# Tuning an antibody Fv against a HIT domain protein

The target is a HIT domain-containing protein from Pseudomonadaceae, and the sequence here may cover just one domain of it.

Target: MSARTIYSGKHIVISHCRDCDIPGYMIISLKRKIFKLEELSSTESAELMKGLAFTERALNTLFSPEKIYIMRISELNHELHFHVFPRYASVTKLYLAEHNERIIDGPFFFSWTRKKFSSSQPEPTQEVLNAQSILTETLNSYFSQSL

The binder is an antibody Fv, with heavy (HC) and light (LC) chains numbered sequentially.

Starting binder: VH: EVKLEESGGGLVQPGGSMKLSCAASGFGFSLFVMDWVRQSPEKGLEWVAEIDSFLNGGAIHYAESVKGRFTVSRDDSKSSVYLQMNSLRAEDTGIYYCSGIKFQYWGQGTLVTVSA VL: QVVLTQSPGIMSASPGEKVTITCSASSSVSSVYWFQQKPGTSPKLWIYSTSILASGVPARFRGSGSGTSYSLTISRMEAEDAATYYCQQKTNGIWTFGGGTKLEIK

Structure prediction before any mutation:
């Protein structure tokens, strides 16, 4: 199991983002090498949707982010994957102060956060490890009850 | 295994002060919101105070009945949350619970008795 | 501040009987939590986000509702379900509990 793996199911893997140290920022990917949504099988689609819903529930239950961004971008990694990105109040406060703004520009907030909190280390921070640990426990429970 | 253990309760006179502590173990304490909840036969369960994690700026909220008299704080290096209670009243009597991660975990409670 | 009113305050049910406990809010809330407490023990989170059962809660429990009206239902009462049940909600950073419903076994 890699240092960033949170959950490994039959068809999906859920990992903590390697490039950004925001605790709880997750990536959902497929075990099979696919590139387009239309390539998903019925069972893969069902498990992927559970993964999206369960990661959202886990973040809200555990960390209470103000918003959760779910995105598919695929500019650097072309294999199908989804970002599940939590926007926390402390990061929002920093963003608004640095840009002297009253409203969040979501796409810019996301790109700014990734740069501001970018990881320069191969090993996870302690906060990332703590988030990974409780997310693993929580997601194992959710998936176990739904099977 | 997650554990929460309250301490610091006892007998105190009206107008007095008391500080409760809650020691946490078995989870990454700094990431999670912590709450104080009290219980009495007359009022049942009553939420008292909340202190959020650093992810949410350590935001603090109080029940109106204790605002200005109680102060919640946390020390992430000691995995502990505290409740400083001042100007205590008879109606503050009850069992005080420490609760974590949006009430998923509870301590066993510590009894506070405010009596002349 | 949002007041939660639970009904009934006390009730009895025979084994196998359907039980419904209500929680009424003084103004609209987004969701409620439910807690179970047995004498001499700490409360346990039972249902969260109105309808999601906490880990280990039997499938005979169901939570439902919206706006100002919420309920906890037990499809078939069992002896171990005898306890006090509390609803709870959060509005503007402030949590409030209902007064509780004591459920007894006949």
């Amino acid at each position: 199991m890699s240092a960033r793996t949170i959950y490994s199911g039959k068809h999906i893997v859920i990992s903590h983002c390697r490039d950004c140290d925001i605790p709880g920022y997750m990536i959902i990917s497929l075990k099979r090498k696919i590139f387009k949504l239309e390539e998903l099988s019925s069972t893969e689609s069902a498990e992927l949707m559970k993964g999206l819903a369960f990661t959202e529930r886990a973040l809200n239950t555990l960390f209470s982010p103000e918003k959760i961004y779910i995105m598919r971008i695929s500019e650097l990694n072309h294999e199908l994957h989804f970002h599940v990105f939590p926007r926390y109040a402390s990061v929002t406060k920093l963003y608004l102060a640095e840009h002297n703004e009253r409203i969040i520009d979501g796409p810019f907030f996301f790109s700014w956060t990734r740069k501001k909190f970018s990881s320069s280390q191969p090993e996870p921070t302690q906060e990332v490890l703590n988030a990974q640990s409780i997310l693993t426990e929580t997601l194992n429970s959710y998936f176990s009850q739904s099977l | 295994e997650v554990k929460l253990e309250e301490s610091g309760g006892g007998l105190v006179q009206p107008g007095g002060s008391m500080k409760l502590s809650c020691a946490a173990s078995g989870f990454g304490f700094s990431l999670f919101v912590m709450d104080w909840v009290r219980q009495s036969p007359e009022k049942g369960l009553e939420w008292v105070a909340e202190i959020d994690s650093f992810l949410n700026g350590g935001a603090i909220h109080y029940a109106e009945s204790v605002k200005g008299r109680f102060t919640v704080s946390r020390d992430d290096s000691k995995s502990s949350v505290y409740l400083q209670m001042n100007s205590l009243r008879a109606e503050d009597t009850g069992i005080y619970y420490c609760s974590g991660i949006k009430f998923q975990y509870w301590g066993q409670g510590t009894l506070v008795t405010v009596s002349a | 501040q949002v007041v939660l009113t639970q009904s009934p305050g006390i009730m009895s049910a025979s084994p196998g009987e359907k039980v419904t406990i209500t929680c009424s809010a003084s103004s609209s809330v987004s969701s409620v939590y439910w807690f179970q407490q047995k004498p001499g023990t700490s409360p346990k989170l039972w249902i969260y986000s109105t309808s999601i059962l906490a880990s280990g809660v039997p499938a005979r429990f169901r939570g439902s509702g919206s706006g100002t009206s919420y309920s906890l239902t037990i499809s078939r009462m069992e002896a171990e379900d005898a306890a006090t049940y509390y609803c709870q909600q959060k509005t503007n950073g402030i949590w409030t509990f209902g007064g509780g419903t004591k459920l007894e076994i006949k």

The site is mostly helical. It takes in target residues R57 and N60 to S64, P23, Y88 to K93, and a stretch from E127 to Q145. Binder residues carry an HC or LC label, and unlabelled residues are the target's.

All structures and binding effects here are computed, not measured. Each design is built on and compared with the reference, meaning the best design so far.

## 1. HC L55V

HC L55, in CDR-H2, packs against P23, F63 and Y88, and its backbone hydrogen-bonds to S90. With the swap, predicted binding drops sharply against the reference.

No reliable pose emerges. Valine is shorter and branches next to the backbone, so it probably cannot fill the hydrophobic patch as leucine does.

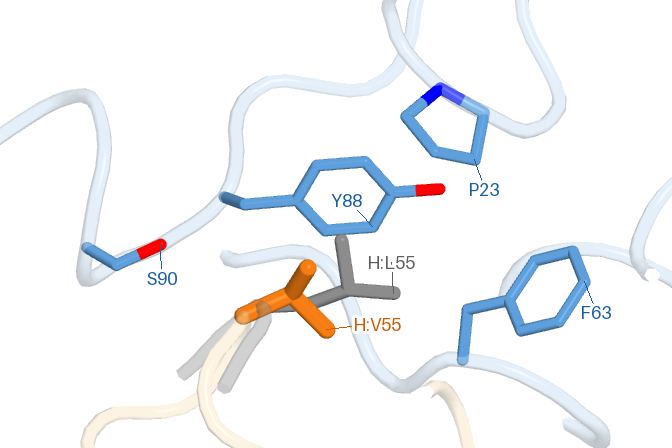
HC L55V beside target P23, F63, Y88 and S90, with the old side chain gray, the new one orange and target residues blue. These views use one predicted model apiece and draw its polar contacts as dashes; a bond that most other predictions lack is treated as absent in the text.

## 2. HC F54G + HC L55Y

HC F54 rests on E127 and makes a backbone hydrogen bond to S90, right beside the HC L55 contacts. With both swaps, the complex is predicted to be far less stable.

The binder's placement is uncertain. Glycine may loosen the loop and tyrosine may crowd the leucine's space, but their effects cannot be separated.

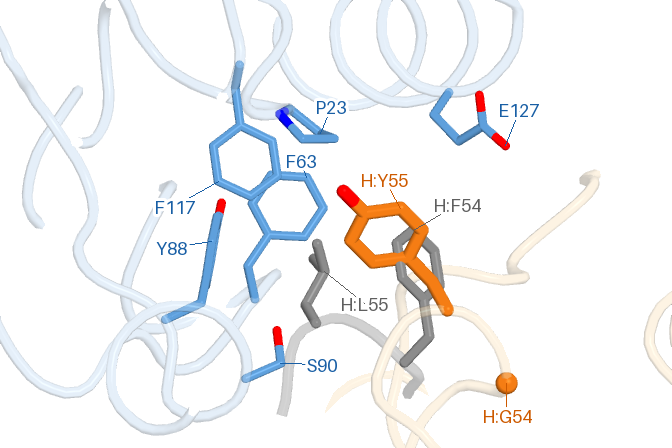
HC F54G + HC L55Y overlaid on the reference pose, with target P23, F63, Y88, S90, F117 and E127.

## 3. HC F32N + HC F54L + LC Y48L

HC F32, in CDR-H1, lies against L62, F63 and I134. HC F54 contacts S90 and E127, while framework residue LC Y48 grazes R57, T61 and Y142. Modelled recognition of the target is much poorer in this variant.

There is no dependable pose to inspect. Polar asparagine on a greasy patch is a plausible culprit, though three aromatic rings disappear at once.

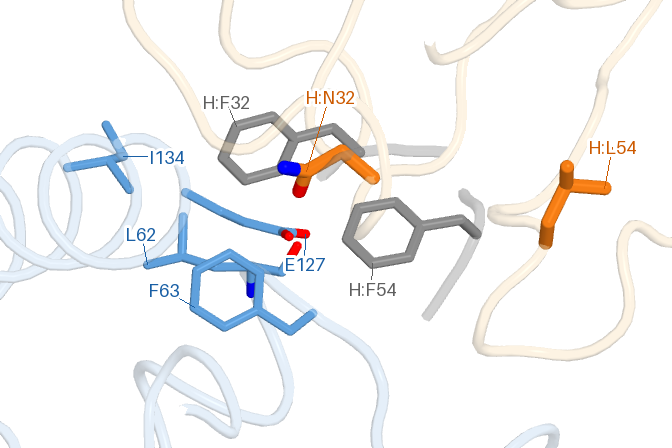
HC F32N and HC F54L with target L62, F63, E127 and I134.

## 4. HC F54T + HC L55Y

This design changes the CDR-H2 pair that holds S90 and covers E127, P23, F63 and Y88. Predicted binding falls far below the reference.

The pose is again unresolved. Threonine does no evident good in place of glycine, which suggests trouble with the shared tyrosine, the missing phenylalanine, or both.

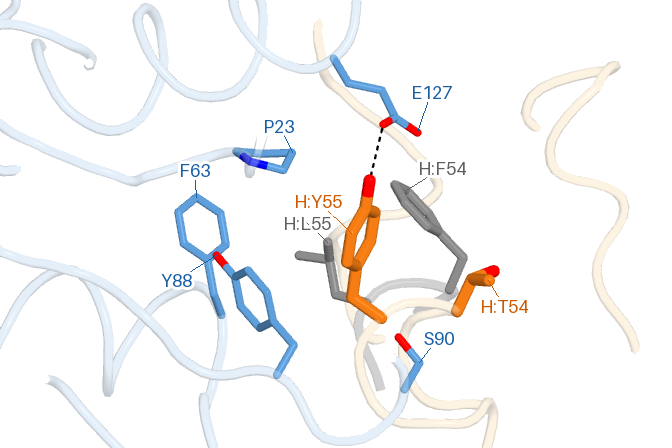
HC F54T + HC L55Y with target P23, F63, Y88, S90 and E127.

## 5. HC Q104A

HC Q104, in CDR-H3, only brushes T61 and L62. With alanine there, the complex is expected to be more stable, and this becomes the reference.

The alanine makes no lasting target contact, but LC Y48 now packs against T61. Trimming a flexible polar side chain may let its neighbours settle closer.

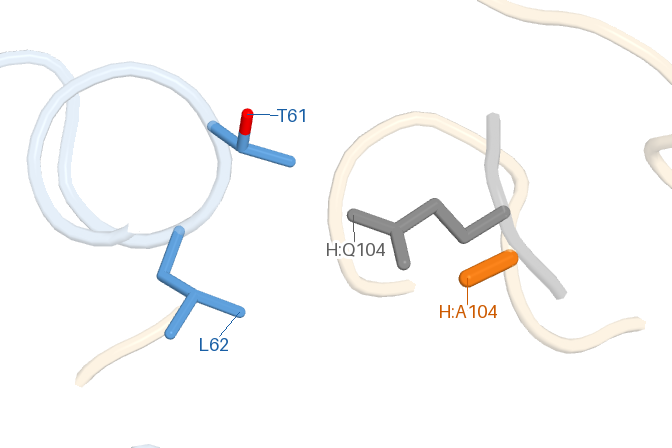
HC Q104A with target T61 and L62.

## 6. HC G28A

HC G28, in CDR-H1, makes only glancing contact with N130. Predicted recognition is poorer in the alanine variant, so the reference stays.

The new methyl group packs on N130, but HC L31 loses P23. A small shift of the loop may cost more than the added contact returns.

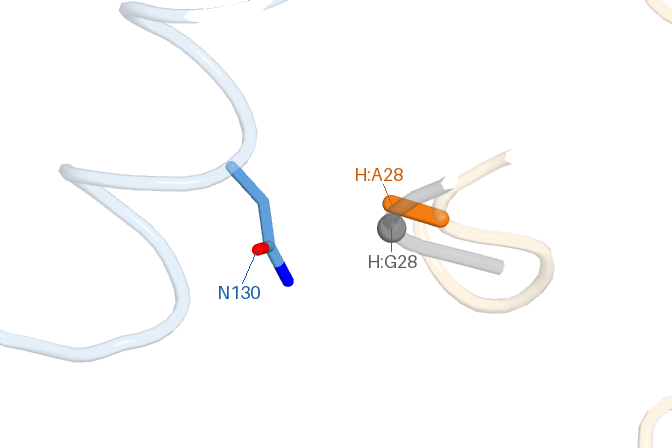
HC G28A with target N130.

## 7. HC N56W

HC N56, in CDR-H2, hydrogen-bonds to the backbone of F63 and S64. With tryptophan, computed binding is down steeply.

The model finds no convincing pose. A small amide suits exposed backbone groups, whereas a bulky indole probably neither fits nor reproduces those bonds.

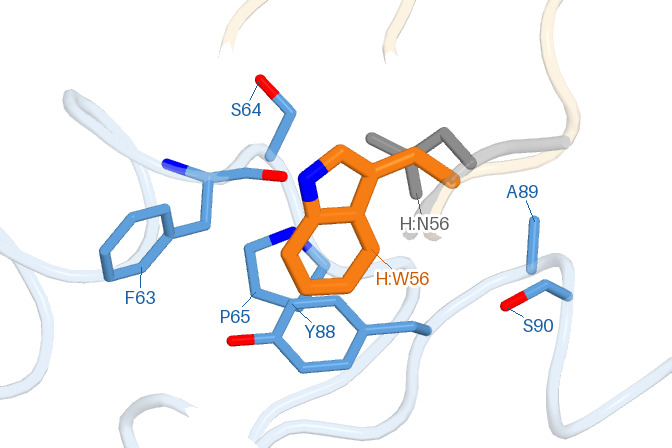
HC N56W overlaid on the reference pose, with target F63, S64, P65, Y88, A89 and S90.

## 8. HC G28A + HC G57A + LC I52V

HC G28 and HC G57 skim N130 and S90 respectively, and LC I52, in CDR-L2, leans on R57. Together the swaps give a complex predicted to be more stable, and all three pass into the new reference.

HC A28 packs on N130, HC A57 on S90 and K93, and LC V52 on R57 and Y142. Meanwhile HC L31 loses P23 and HC F54 loses E127. Since HC G28A alone was unfavorable, the gain presumably comes from the other swaps or from the combination.

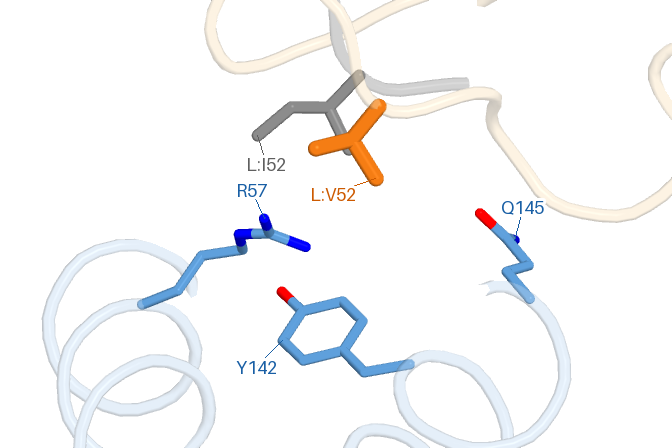
LC I52V with target R57, Y142 and Q145.

## 9. HC I101R + LC S31D

In the current reference, HC I101 in CDR-H3 only just reaches L62, and LC S31 in CDR-L1 has no persistent target contact. Modelled recognition is much better in this variant, which becomes the reference.

HC R101 packs against L62, HC F54 regains E127, and LC D31 still makes no steady contact. Arginine's long aliphatic stem may cover L62 better, but the contacts do not fully explain so large a gain, and neither swap is tested alone.

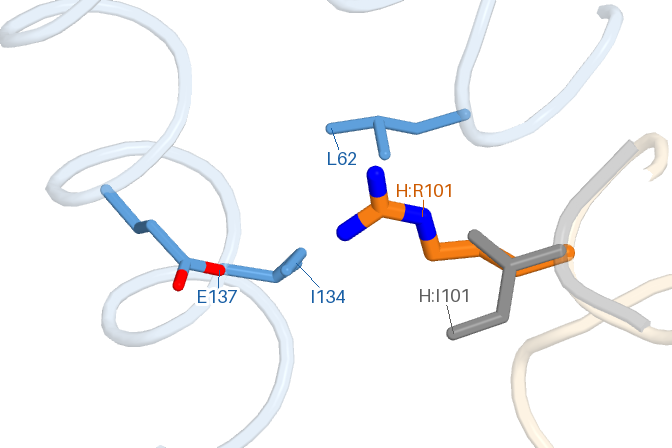
HC I101R with target L62, I134 and E137.

## 10. HC L31P + HC K102R + LC L53E

HC L31 lies across F63, N130 and A131. HC K102 hydrogen-bonds to S64 and the N60 backbone, and the LC L53 backbone bonds to Q145. Predicted binding is down by a wide margin.

HC P31 keeps only F63, HC R102 keeps only S64, and LC E53 preserves the backbone bond. The lost packing and the lost N60 bond could both contribute, and proline may also distort CDR-H1.

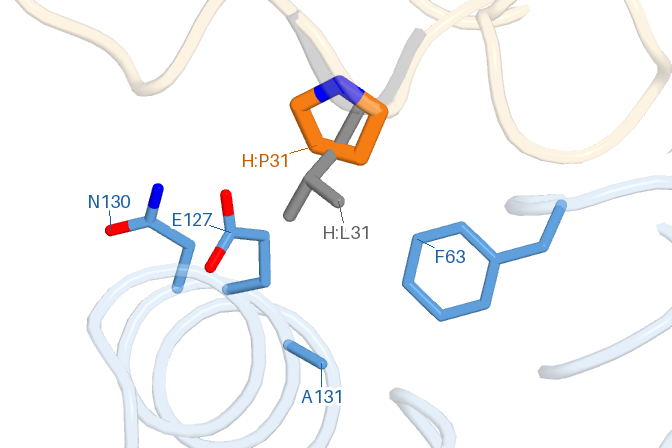
HC L31P with target F63, E127, N130 and A131.

## 11. HC V33K

HC V33, in CDR-H1, has no regular contact with the target. With lysine there, the complex is expected to be much less stable.

The lysine merely grazes S64, which explains little. Valine may support the loop from within, where a long charged side chain would be hard to accommodate.

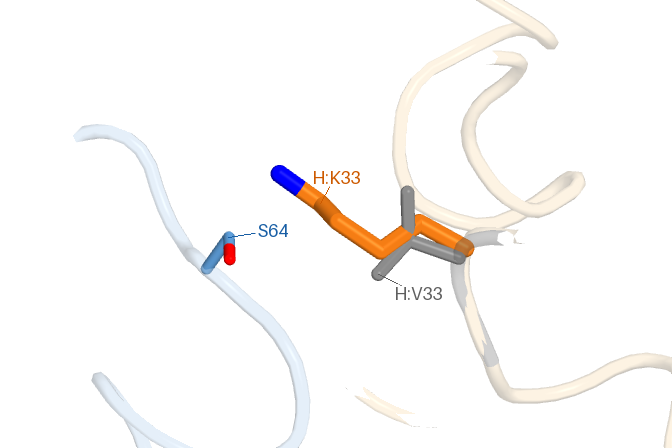
HC V33K with target S64.

## 12. HC F32R + LC V52L

HC F32 covers L62, F63 and I134, while LC V52 sits against R57. Predicted recognition is far poorer in this variant.

No trustworthy pose remains. A charge on that hydrophobic patch is a likely cause, consistent with design 3, although the LC swap may share the blame.

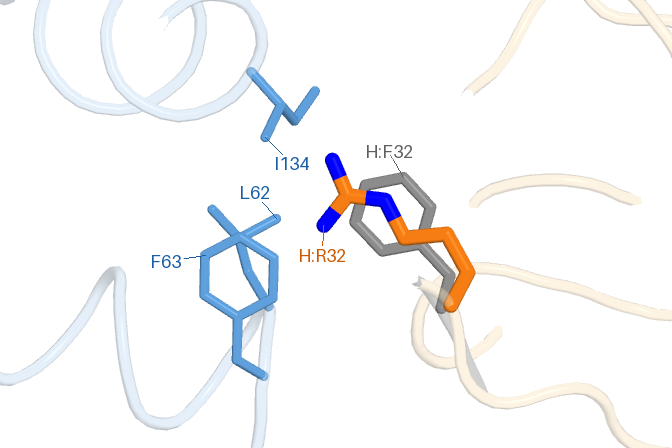
HC F32R overlaid on the reference pose, with target L62, F63 and I134.

## 13. HC F32Y + HC K102R

These swaps alter the ring on L62, F63 and I134 and the lysine bonded to N60 and S64. Computed binding is down against the reference.

HC Y32 holds F63 and I134 but gives up L62, and HC R102 again bonds only to S64. Keeping a ring may be why the pose survives, but either lost contact could account for the decline.

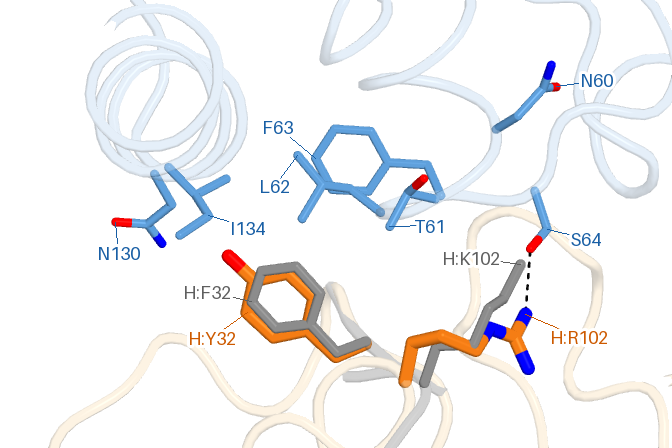
HC F32Y + HC K102R with target N60, T61, L62, F63, S64, N130 and I134.

## 14. HC K102T

Here the lysine bonded to S64 and the N60 backbone changes alone. The complex is predicted to be about as stable as before, and the reference is kept.

HC T102 hydrogen-bonds to the T61 backbone instead. That bond apparently compensates, so a positive charge seems unnecessary here.

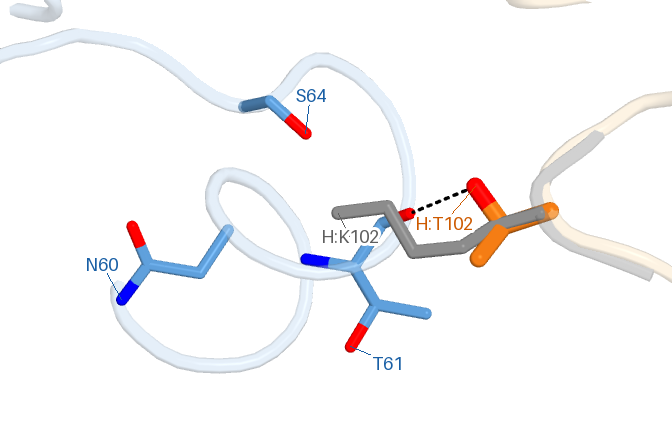
HC K102T with target N60, T61 and S64.

## 15. HC F54V + HC L55R + LC L53I

The HC pair grips S90 and packs on E127, P23, F63 and Y88, while the LC L53 backbone bonds to Q145. Modelled recognition is much poorer in this variant.

The pose cannot be placed with confidence. Arginine likely suits the leucine's hydrophobic patch badly, though the other swaps may matter too.

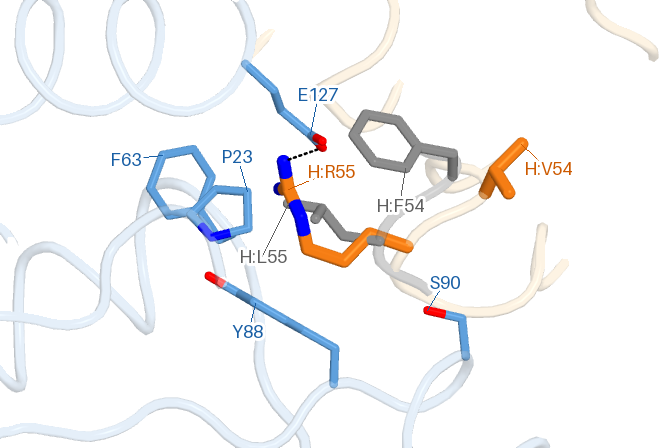
HC F54V + HC L55R with target P23, F63, Y88, S90 and E127.

## The best design and what the target wants

Design 9 is the best overall, with a confidently modelled interface and far better predicted binding than the start. It carries HC G28A + HC G57A + HC I101R + HC Q104A + LC S31D + LC I52V.

Final binder: VH: EVKLEESGGGLVQPGGSMKLSCAASGFAFSLFVMDWVRQSPEKGLEWVAEIDSFLNAGAIHYAESVKGRFTVSRDDSKSSVYLQMNSLRAEDTGIYYCSGRKFAYWGQGTLVTVSA VL: QVVLTQSPGIMSASPGEKVTITCSASSSVSDVYWFQQKPGTSPKLWIYSTSVLASGVPARFRGSGSGTSYSLTISRMEAEDAATYYCQQKTNGIWTFGGGTKLEIK

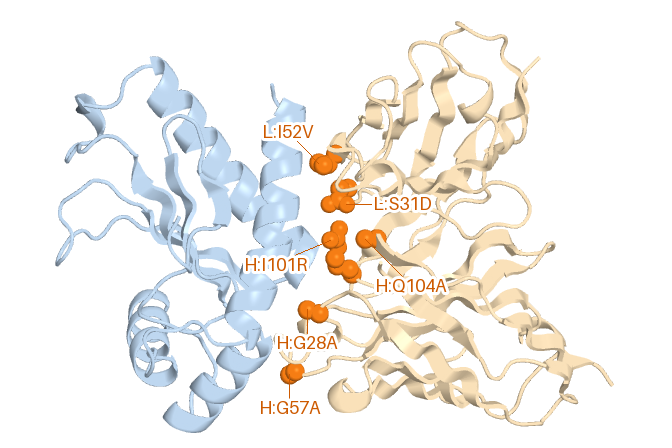
The final complex, with the target pale blue, the binder pale orange and side chains that differ from the start as orange spheres.

The predictions favor hydrophobic cover around F63: leucine at HC 55 against P23 and Y88, phenylalanine at HC 32 against L62 and I134, and leucine at HC 31 against N130 and A131. They also favor keeping HC F54 by E127 and S90, and a small amide at HC 56 for the target backbone. Of these, only HC 55 and HC 56 are tested by single swaps.

HC 102 appears to want a hydrogen-bond donor that reaches the backbone at N60 or T61, with lysine and threonine about equal. Alanine is favored over glutamine at HC 104. HC R101 with LC D31 is supported only as a pair, and HC A28, HC A57 and LC V52 only as a group.

The predictions argue against shortening HC L55, adding bulk at HC 56 or placing lysine at HC 33. Less directly, they also disfavor polar or charged groups on the hydrophobic core, proline at HC 31 and arginine at HC 102.